# Fitting a nanobody to an AraC/XylS-type domain

How can a few loops grip a helical surface where oily side chains lie among polar and charged ones? Covering the oily groups is favorable, but any polar group taken out of water needs a new partner. That is the problem at this site on the HTH araC/xylS-type domain-containing protein from Luteibacter yeojuensis.

Target sequence: MSGARPGGLGPWRLQIAQQALHPELPAGTAILAAARACGISRVHFSRMFKASMGMSPRRWHLQRRVLHAQRLLETTSASLTDIASQCGFCDQSHFTRVFRRVCHAPPGMWRKAASERLFPTHLEETA

Starting nanobody: QVQLVESGGGLAQAGGSLRLSCAASGRTSDIFAVAWFRQPPGKEREFVAAGAWNGDYTYYADSVKGRFTISRDNAKNTVYLQMNSLKPEDTAVYYCAAQDGLGWGRQEYYKYWGQGTQVTVSS

In silico complex, binder last:
């Protein structure tokens, strides 16, 4: 990215922000860490991130957490409780509700469908 | 609620390149994934490429891997399909599609569709 948009994060801060929005952290923790790493308030961070990225840091991070969960469901045998924790959700019930809303299937069904090759997987690349 | 408008189609020579654009407007906060599909003459619509709206993941059909690249201009809500090393079999109407979820690859999950843009590759 050359040059920041008006009111946005510059390229260096944007890179730091994306790294700080780690998929294993709860959203509040991740956003606070990103704002601190950028040296600005949480309110200013959210506005500036949205100007640069076209979406809020909370929405951006949620997609990252759900993608991380899909990957864990597809590549590991970790329990749903463990996956919820590894994706920054407070418990399995919260994780399941969010995952069902975003992925249009419960996590268990996602795992089963992926093992039966009913979905394209994240990790497949053509040889 | 979400409107998608494709552009950039046209005529290309085999081995050439084209870049398609898909401008998203409306309630783009509902978008989680975007994809390109194509319908060759006389054939069913088929998947080409998809990506997460946040940019973290892309996925390609085998027939286009290594030749086509999906990308996004974050601030403009515009998605691109860079098509290199074009072949006559890439001739199709190309559609941009978006969904409010991350249910990759299956056209049934995509709620929003553009009207399509024609790509014709001559030998």
């Amino acid at each position: 990215m050359s040059g920041a948009r008006p009111g946005g994060l510059g390229p260096w801060r944007l890179q730091i922000a994306q790294q700080a929005l780690h998929p294993e952290l709860p959203a509040g923790t991740a956003i606070l860490a990103a704002a601190r790493a950028c040296g600005i308030s949480r309110v200013h961070f959210s506005r500036m991130f949205k100007a640069s990225m076209g979406m809020s840091p909370r929405r951006w991070h949620l997609q990252r957490r759900v993608l991380h969960a899909q990957r864990l469901l597809e590549t590991t045998s970790a329990s749903l409780t463990d996956i919820a924790s590894q994706c920054g959700f407070c418990d399995q019930s919260h994780f399941t509700r969010v995952f069902r809303r975003v992925c249009h299937a419960p996590p268990g069904m996602w795992r089963k469908a992926a093992s039966e090759r009913l979905f394209p997987t994240h990790l497949e690349e053509t040889a | 609620q979400v409107q998608l408008v494709e552009s950039g189609g046209g005529l290309a020579q085999a081995g050439g390149s084209l870049r398609l654009s898909c401008a998203a407007s409306g309630r783009t906060s509902d978008i989680f994934a975007v994809a390109w599909f194509r319908q060759p003459p006389g054939k069913e619509r088929e998947f080409v490429a998809a990506g997460a709206w946040n940019g973290d993941y892309t996925y390609y059909a085998d027939s286009v891997k290594g030749r086509f690249t999906i990308s996004r201009d974050n601030a403009k809500n515009t998605v691109y399909l860079q098509m290199n090393s074009l072949k006559p079999e890439d001739t199709a109407v190309y559609y941009c599609a978006a969904q409010d979820g991350l249910g990759w690859g299956r056209q049934e999950y995509y709620k929003y569709w553009g009207q399509g843009t024609q790509v014709t590759v001559s030998s």

All structures and binding effects here come from computation, and only experiments could confirm them. Numbering is sequential along each chain, without an antibody scheme, and residues belong to the nanobody unless marked as the target's. Each variant is made from, and compared with, the best design so far, called the reference.

## G101→D

G101 in CDR3 only grazes target V102 and H104. Is the G101→D variant predicted to strengthen or weaken binding?

Prediction: It is expected to weaken it greatly. No reliable pose emerges. The loop may need glycine's flexibility or lack room for a charged side chain.

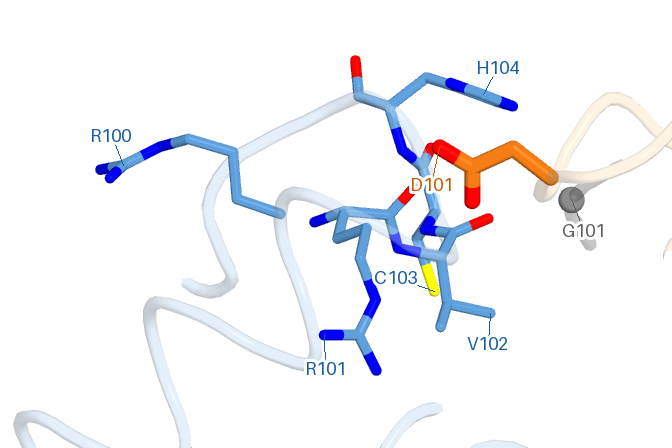
G101→D laid onto the reference pose near target V102, C103 and H104, with the old residue gray, the new one orange and the target's residues blue. These views use one predicted model apiece and draw its polar contacts as dashes; the text counts only contacts that most of the models share.

## N54→Q and D100→Y

N54 in CDR2 rests against target M55, W60 and Q63, hydrogen bonding with the latter two, while D100 in CDR3 brushes target H104. Is this variant likely to gain or lose affinity?

Prediction: It is likely to lose a great deal. The nanobody cannot be placed with confidence. Both side chains grow and might crowd the interface, but neither can be singled out.

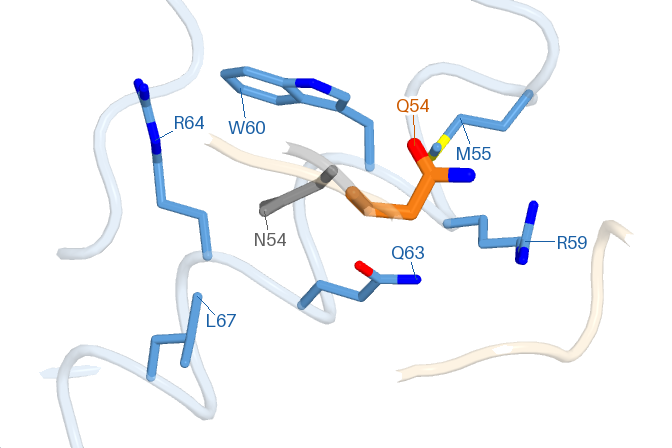
N54→Q laid onto the reference pose, beside target M55, W60 and Q63.

## D100→N

Here D100, on the fringe of target H104, loses its charge but keeps roughly its shape. With D100→N, is binding tightened or loosened?

Prediction: Modelled binding is sharply loosened, again without a dependable pose. So faint an original contact does not explain the loss.

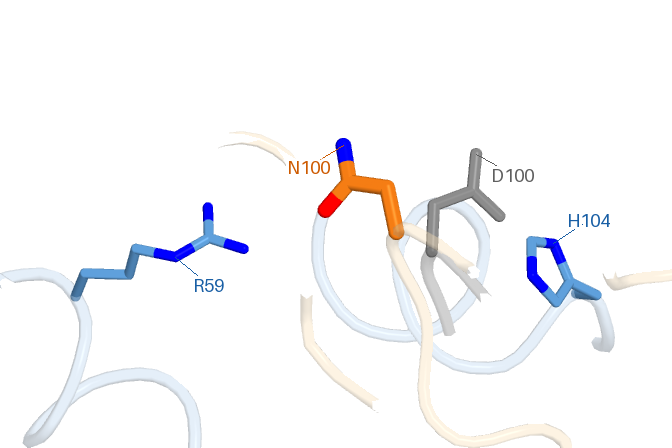
D100→N with target R59 and H104.

## Y57→L

Y57 in CDR2 lies against target L67 and H122 and hydrogen bonds to the backbone of target T121. Is Y57→L predicted to strengthen or weaken binding?

Prediction: It is predicted to weaken it. Leucine still touches target L67 and reaches target E125, but gives up the other contacts. A side chain unable to hydrogen bond may suit this partly polar spot poorly.

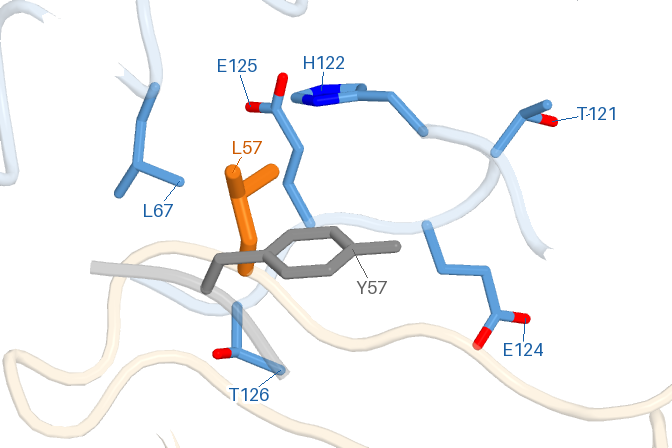
Y57→L among target L67, T121, H122 and E125.

## Y57→R

The same tyrosine, in contact with target L67, T121 and H122, now becomes a long, positively charged residue. Is Y57→R likely to gain or lose affinity?

Prediction: It is likely to gain affinity, and it becomes the reference. R57 keeps the contact with target L67, hydrogen bonds to target Q70 and forms a salt bridge with target E74. These bonds plausibly outweigh repulsion from nearby target R71.

The pose also shifts. S29 and F32 replace W53 and N54 against target M55, A52 meets target L67, and N54 loses its backbone hydrogen bond to target W60.

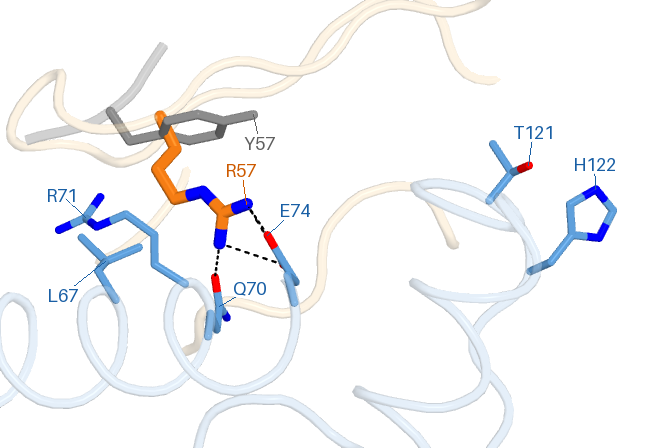
Y57→R with target L67, Q70, R71 and E74.

## Y109→W

Y109 in CDR3 leans on target H104 and hydrogen bonds to the backbone of target L123. With Y109→W, is binding tightened or loosened?

Prediction: Seemingly neither, as modelled, so the reference stands. Tryptophan touches target H104 and P120 but drops the hydrogen bond, and R106 loses its salt bridge with target E124. Gains and losses may cancel.

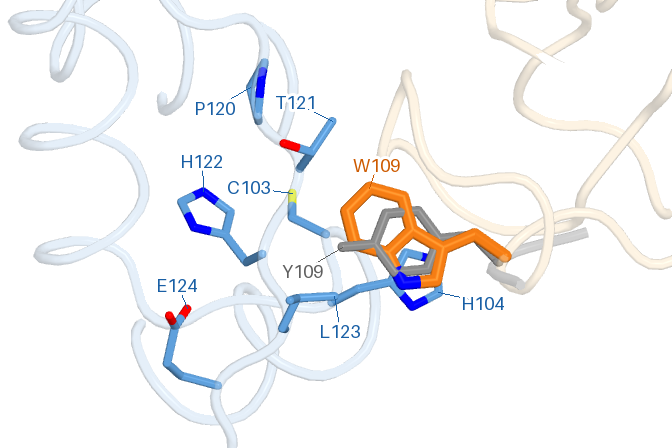
Y109→W near target H104, P120, L123 and E124.

## F32→L

F32 in CDR1 nestles among target M55, R59, Q63 and V102. Is F32→L predicted to strengthen or weaken binding?

Prediction: Neither; computed binding stays about the same, and F32 is kept. Leucine reaches only target R59 and Q63, while the D30 backbone gains a hydrogen bond to target R59, perhaps offsetting the reduced packing.

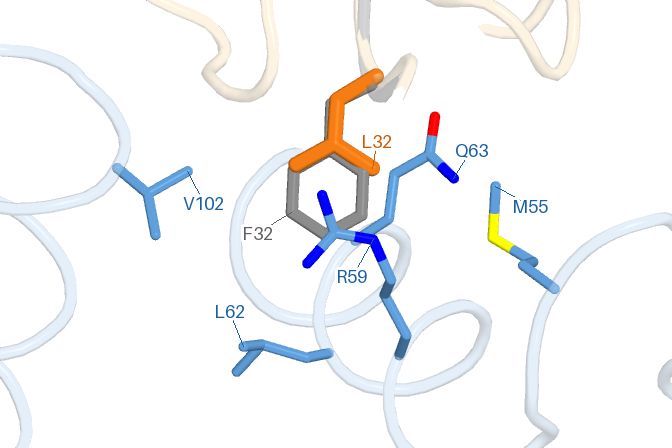
F32→L among target M55, R59, Q63 and V102.

## G103→S and Y109→H

In CDR3, G103 skims target V102, C103 and H104, while Y109 contacts target H104 and the backbone of target L123. Is the double mutation likely to raise or lower affinity?

Prediction: It is likely to raise it, and both mutations join Y57→R in the reference. S103 settles against target C103 and H104. H109 stays on target H104 without tyrosine's hydrogen bond, and Q99 loses its bond to that histidine. A closer fit around target H104 may be responsible, though neither mutation is tested alone.

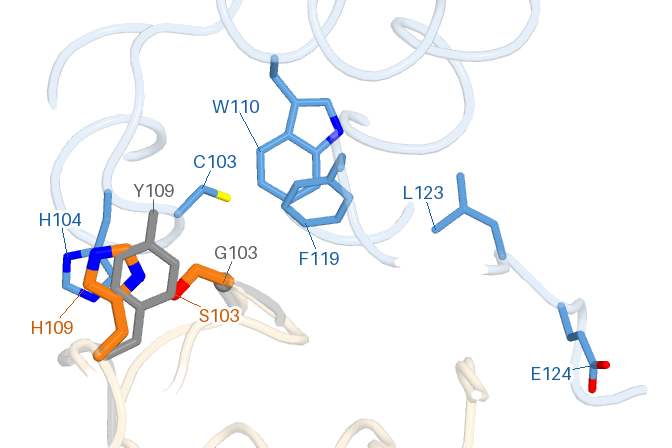
G103→S and Y109→H near target C103, H104 and L123.

## T28→Q and F32→I

In CDR1, T28 has no lasting contact with the target, whereas F32 touches target M55, R59, Q63 and V102. With both mutations, is binding tightened or loosened?

Prediction: Loosened, by the look of the model. Q28 makes no stable contact, and I32 holds only target Q63. S29 leaves target M55, while R57 meets target L123 and is no longer close to target R71. Isoleucine, branched near the backbone, may fit less well than phenylalanine or leucine, but T28→Q could also contribute.

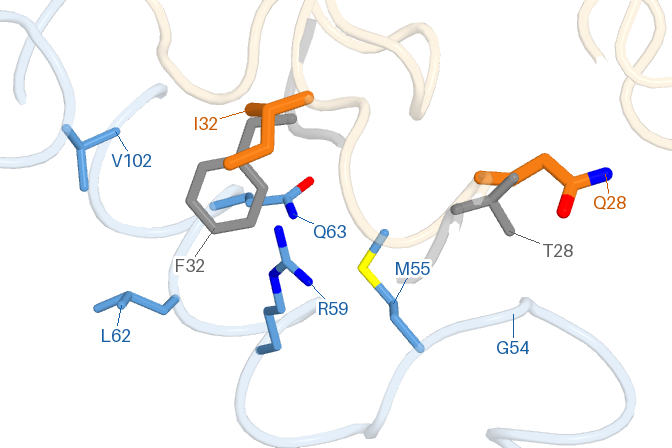
F32→I and T28→Q with target M55, R59, Q63 and V102.

## D100→T

In the current reference, D100 has no persistent target contact. Is D100→T predicted to strengthen or weaken binding?

Prediction: Neither; predicted binding holds, and D100 stays. Threonine just brushes target R59, to which the D30 backbone gains a hydrogen bond. A negative charge thus seems dispensable here, at least in this reference, and the earlier loss with asparagine remains unexplained.

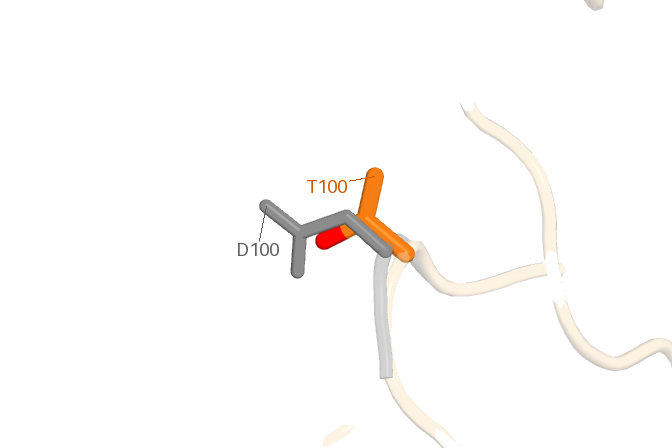
D100→T, with no target residue close enough to draw.

## D56→F and W104→I

D56 in CDR2 forms a salt bridge with target R64 and touches target L67. W104 in CDR3 lies against target L67, Q70, W110 and F119, hydrogen bonding to the glutamine. Is this variant likely to gain or lose affinity?

Prediction: It is likely to lose heavily. F56 contacts target W60, R64 and A127 and pairs backbone to backbone with target T126, but I104 scarcely reaches target W110. Y59 trades target P120 for a hydrogen bond to target Q70, F32 leaves target M55, and R57 parts from target R71. Losing the salt bridge and losing the broad tryptophan ring are both plausible causes.

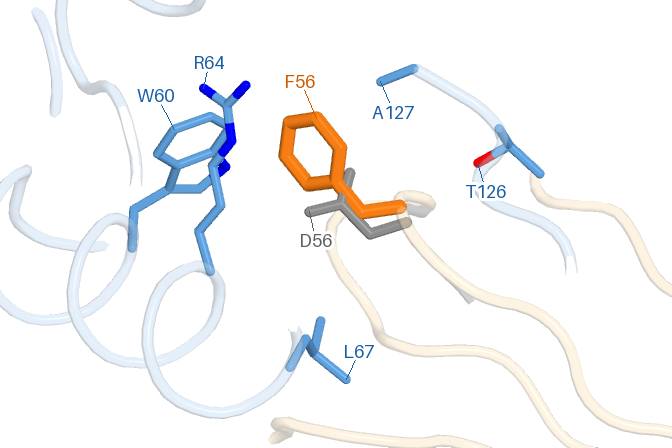
D56→F beside target W60, R64, T126 and A127.

## Y59→V

Y59 in CDR2 rests on target P120. With Y59→V, is binding tightened or loosened?

Prediction: Modelled binding is tightened, and the mutation enters the reference. Valine sits against target T121, and the N54 backbone gains a hydrogen bond to target Q63. R57 is no longer near target R71, although F32 loses target M55 and D56 loses target L67. The smaller side chain may let CDR2 settle with less charge repulsion.

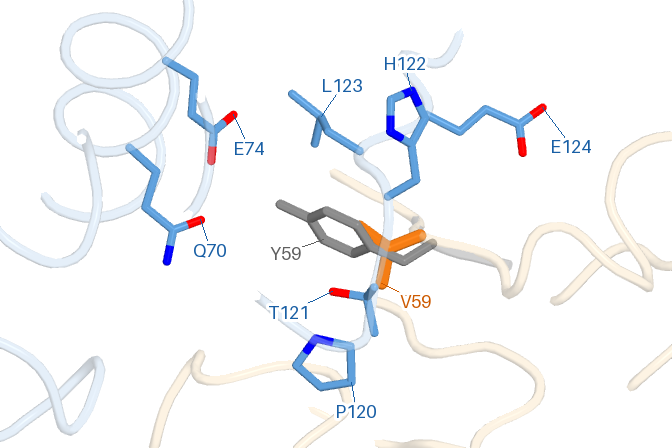
Y59→V near target Q70, P120 and T121.

## N54→T

N54 now touches target W60 and Q63, with a backbone hydrogen bond to the latter. Is N54→T predicted to strengthen or weaken binding?

Prediction: Neither; expected binding is about level, so N54 stays. Threonine keeps the packing without the hydrogen bond. New contacts of D56 with target L67 and of R106 with target H122 may compensate.

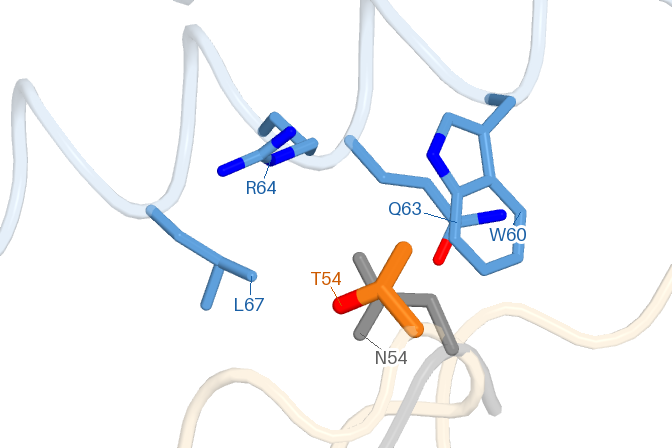
N54→T beside target W60 and Q63.

## D56→W

D56 pairs its negative charge with target R64. Is the D56→W variant likely to gain or lose affinity?

Prediction: It is likely to lose affinity. Tryptophan lies against target W60 and R64 but cannot form the salt bridge. This single mutation suggests that aromatic packing does not replace the charge pair, which also fits the variant containing D56→F.

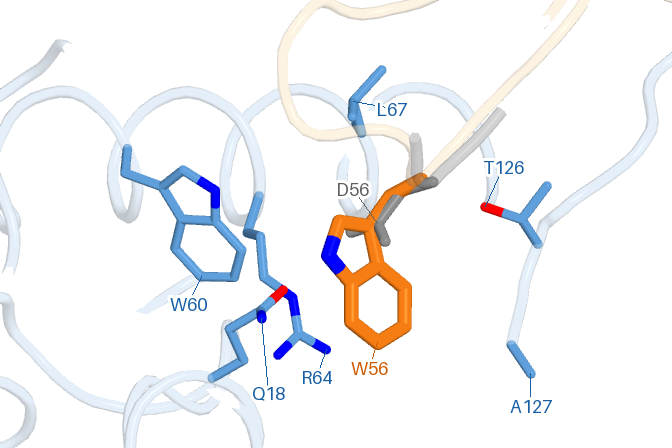
D56→W with target W60, R64 and L67.

## A33→T

A33 in CDR1 makes no consistent contact with the target. With A33→T, is binding tightened or loosened?

Prediction: Seemingly neither in the model, and the reference is unchanged. T33 also stays off the target, which may explain the indifference. The D30 backbone bonds to target R59 and R106 touches target T121, without evident benefit.

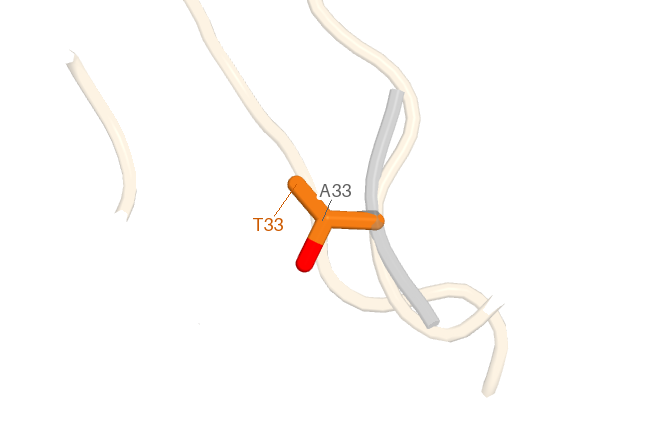
A33→T, with no target residue near enough to show.

## N54→T and Q107→E

N54 contacts target W60 and Q63, while Q107 in CDR3 has no regular partner on the target. Is the pair of mutations predicted to strengthen or weaken binding?

Prediction: Neither; predicted binding is much the same, and the pair is not kept. T54 touches target W60, Q63 and R64 but lacks the backbone hydrogen bond. Added packing of D56 against target R64 and L67, and of R106 against target T121, may balance that loss.

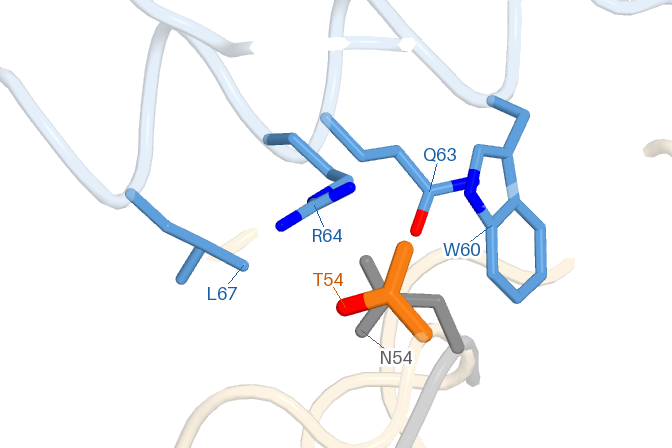
N54→T in the double variant, near target W60, Q63 and R64.

## Q107→E

Q107, which does not hold on to the target, now takes a negative charge with no other change. Is Q107→E likely to gain or lose affinity?

Prediction: Likely neither; computed affinity holds, and Q107 stays. Glutamate finds no stable partner either, presumably leaving its charge in water.

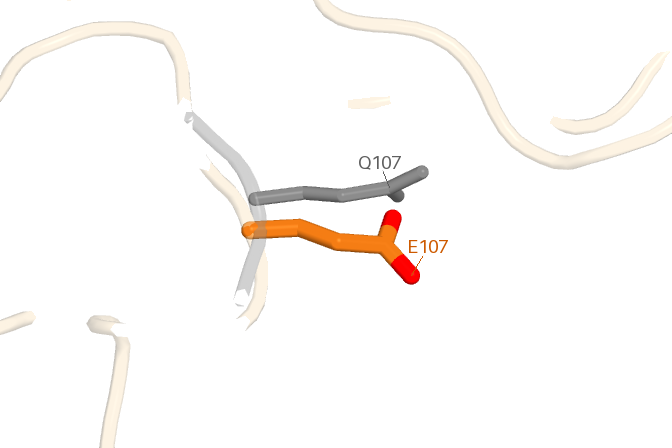
Q107→E, with no target residue within drawing range.

## The resulting design and what the target wants

The best design carries Y57→R, Y59→V, G103→S and Y109→H. It is predicted to bind far better than the starting nanobody, with a confidently modelled interface.

Final sequence: QVQLVESGGGLAQAGGSLRLSCAASGRTSDIFAVAWFRQPPGKEREFVAAGAWNGDRTVYADSVKGRFTISRDNAKNTVYLQMNSLKPEDTAVYYCAAQDGLSWGRQEHYKYWGQGTQVTVSS

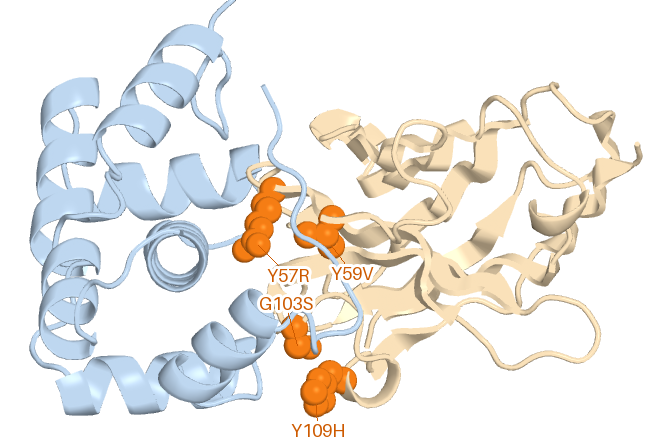
The whole final complex, with the target pale blue, the nanobody pale orange and the side chains that differ from the start as orange spheres.

The predictions favor hydrophobic cover around target L67, bordered by matched charges. L102 lies against target V66, L67 and V102, and W104 spans target L67 and W110 while hydrogen bonding to target Q70. L102 is never varied and W104 never alone, so the case for both rests mainly on their contacts. In CDR2, the favored residues are an aspartate at 56 for target R64, an arginine at 57 for target Q70 and E74, and a compact valine at 59 beside target T121.

Around this core, the predictions accept phenylalanine or leucine at 32 and asparagine or threonine at 54, and favor S103 and H109 as a pair against target H104. The mutations tried at 33 and 107, away from the interface, make little difference.

They argue against aromatic residues at 56, leucine at 57 and aspartate in place of G101. Position 100 calls for caution, since asparagine is very costly in the starting design while threonine is tolerated later. A loop residue can matter to predicted binding even when it hardly meets the target.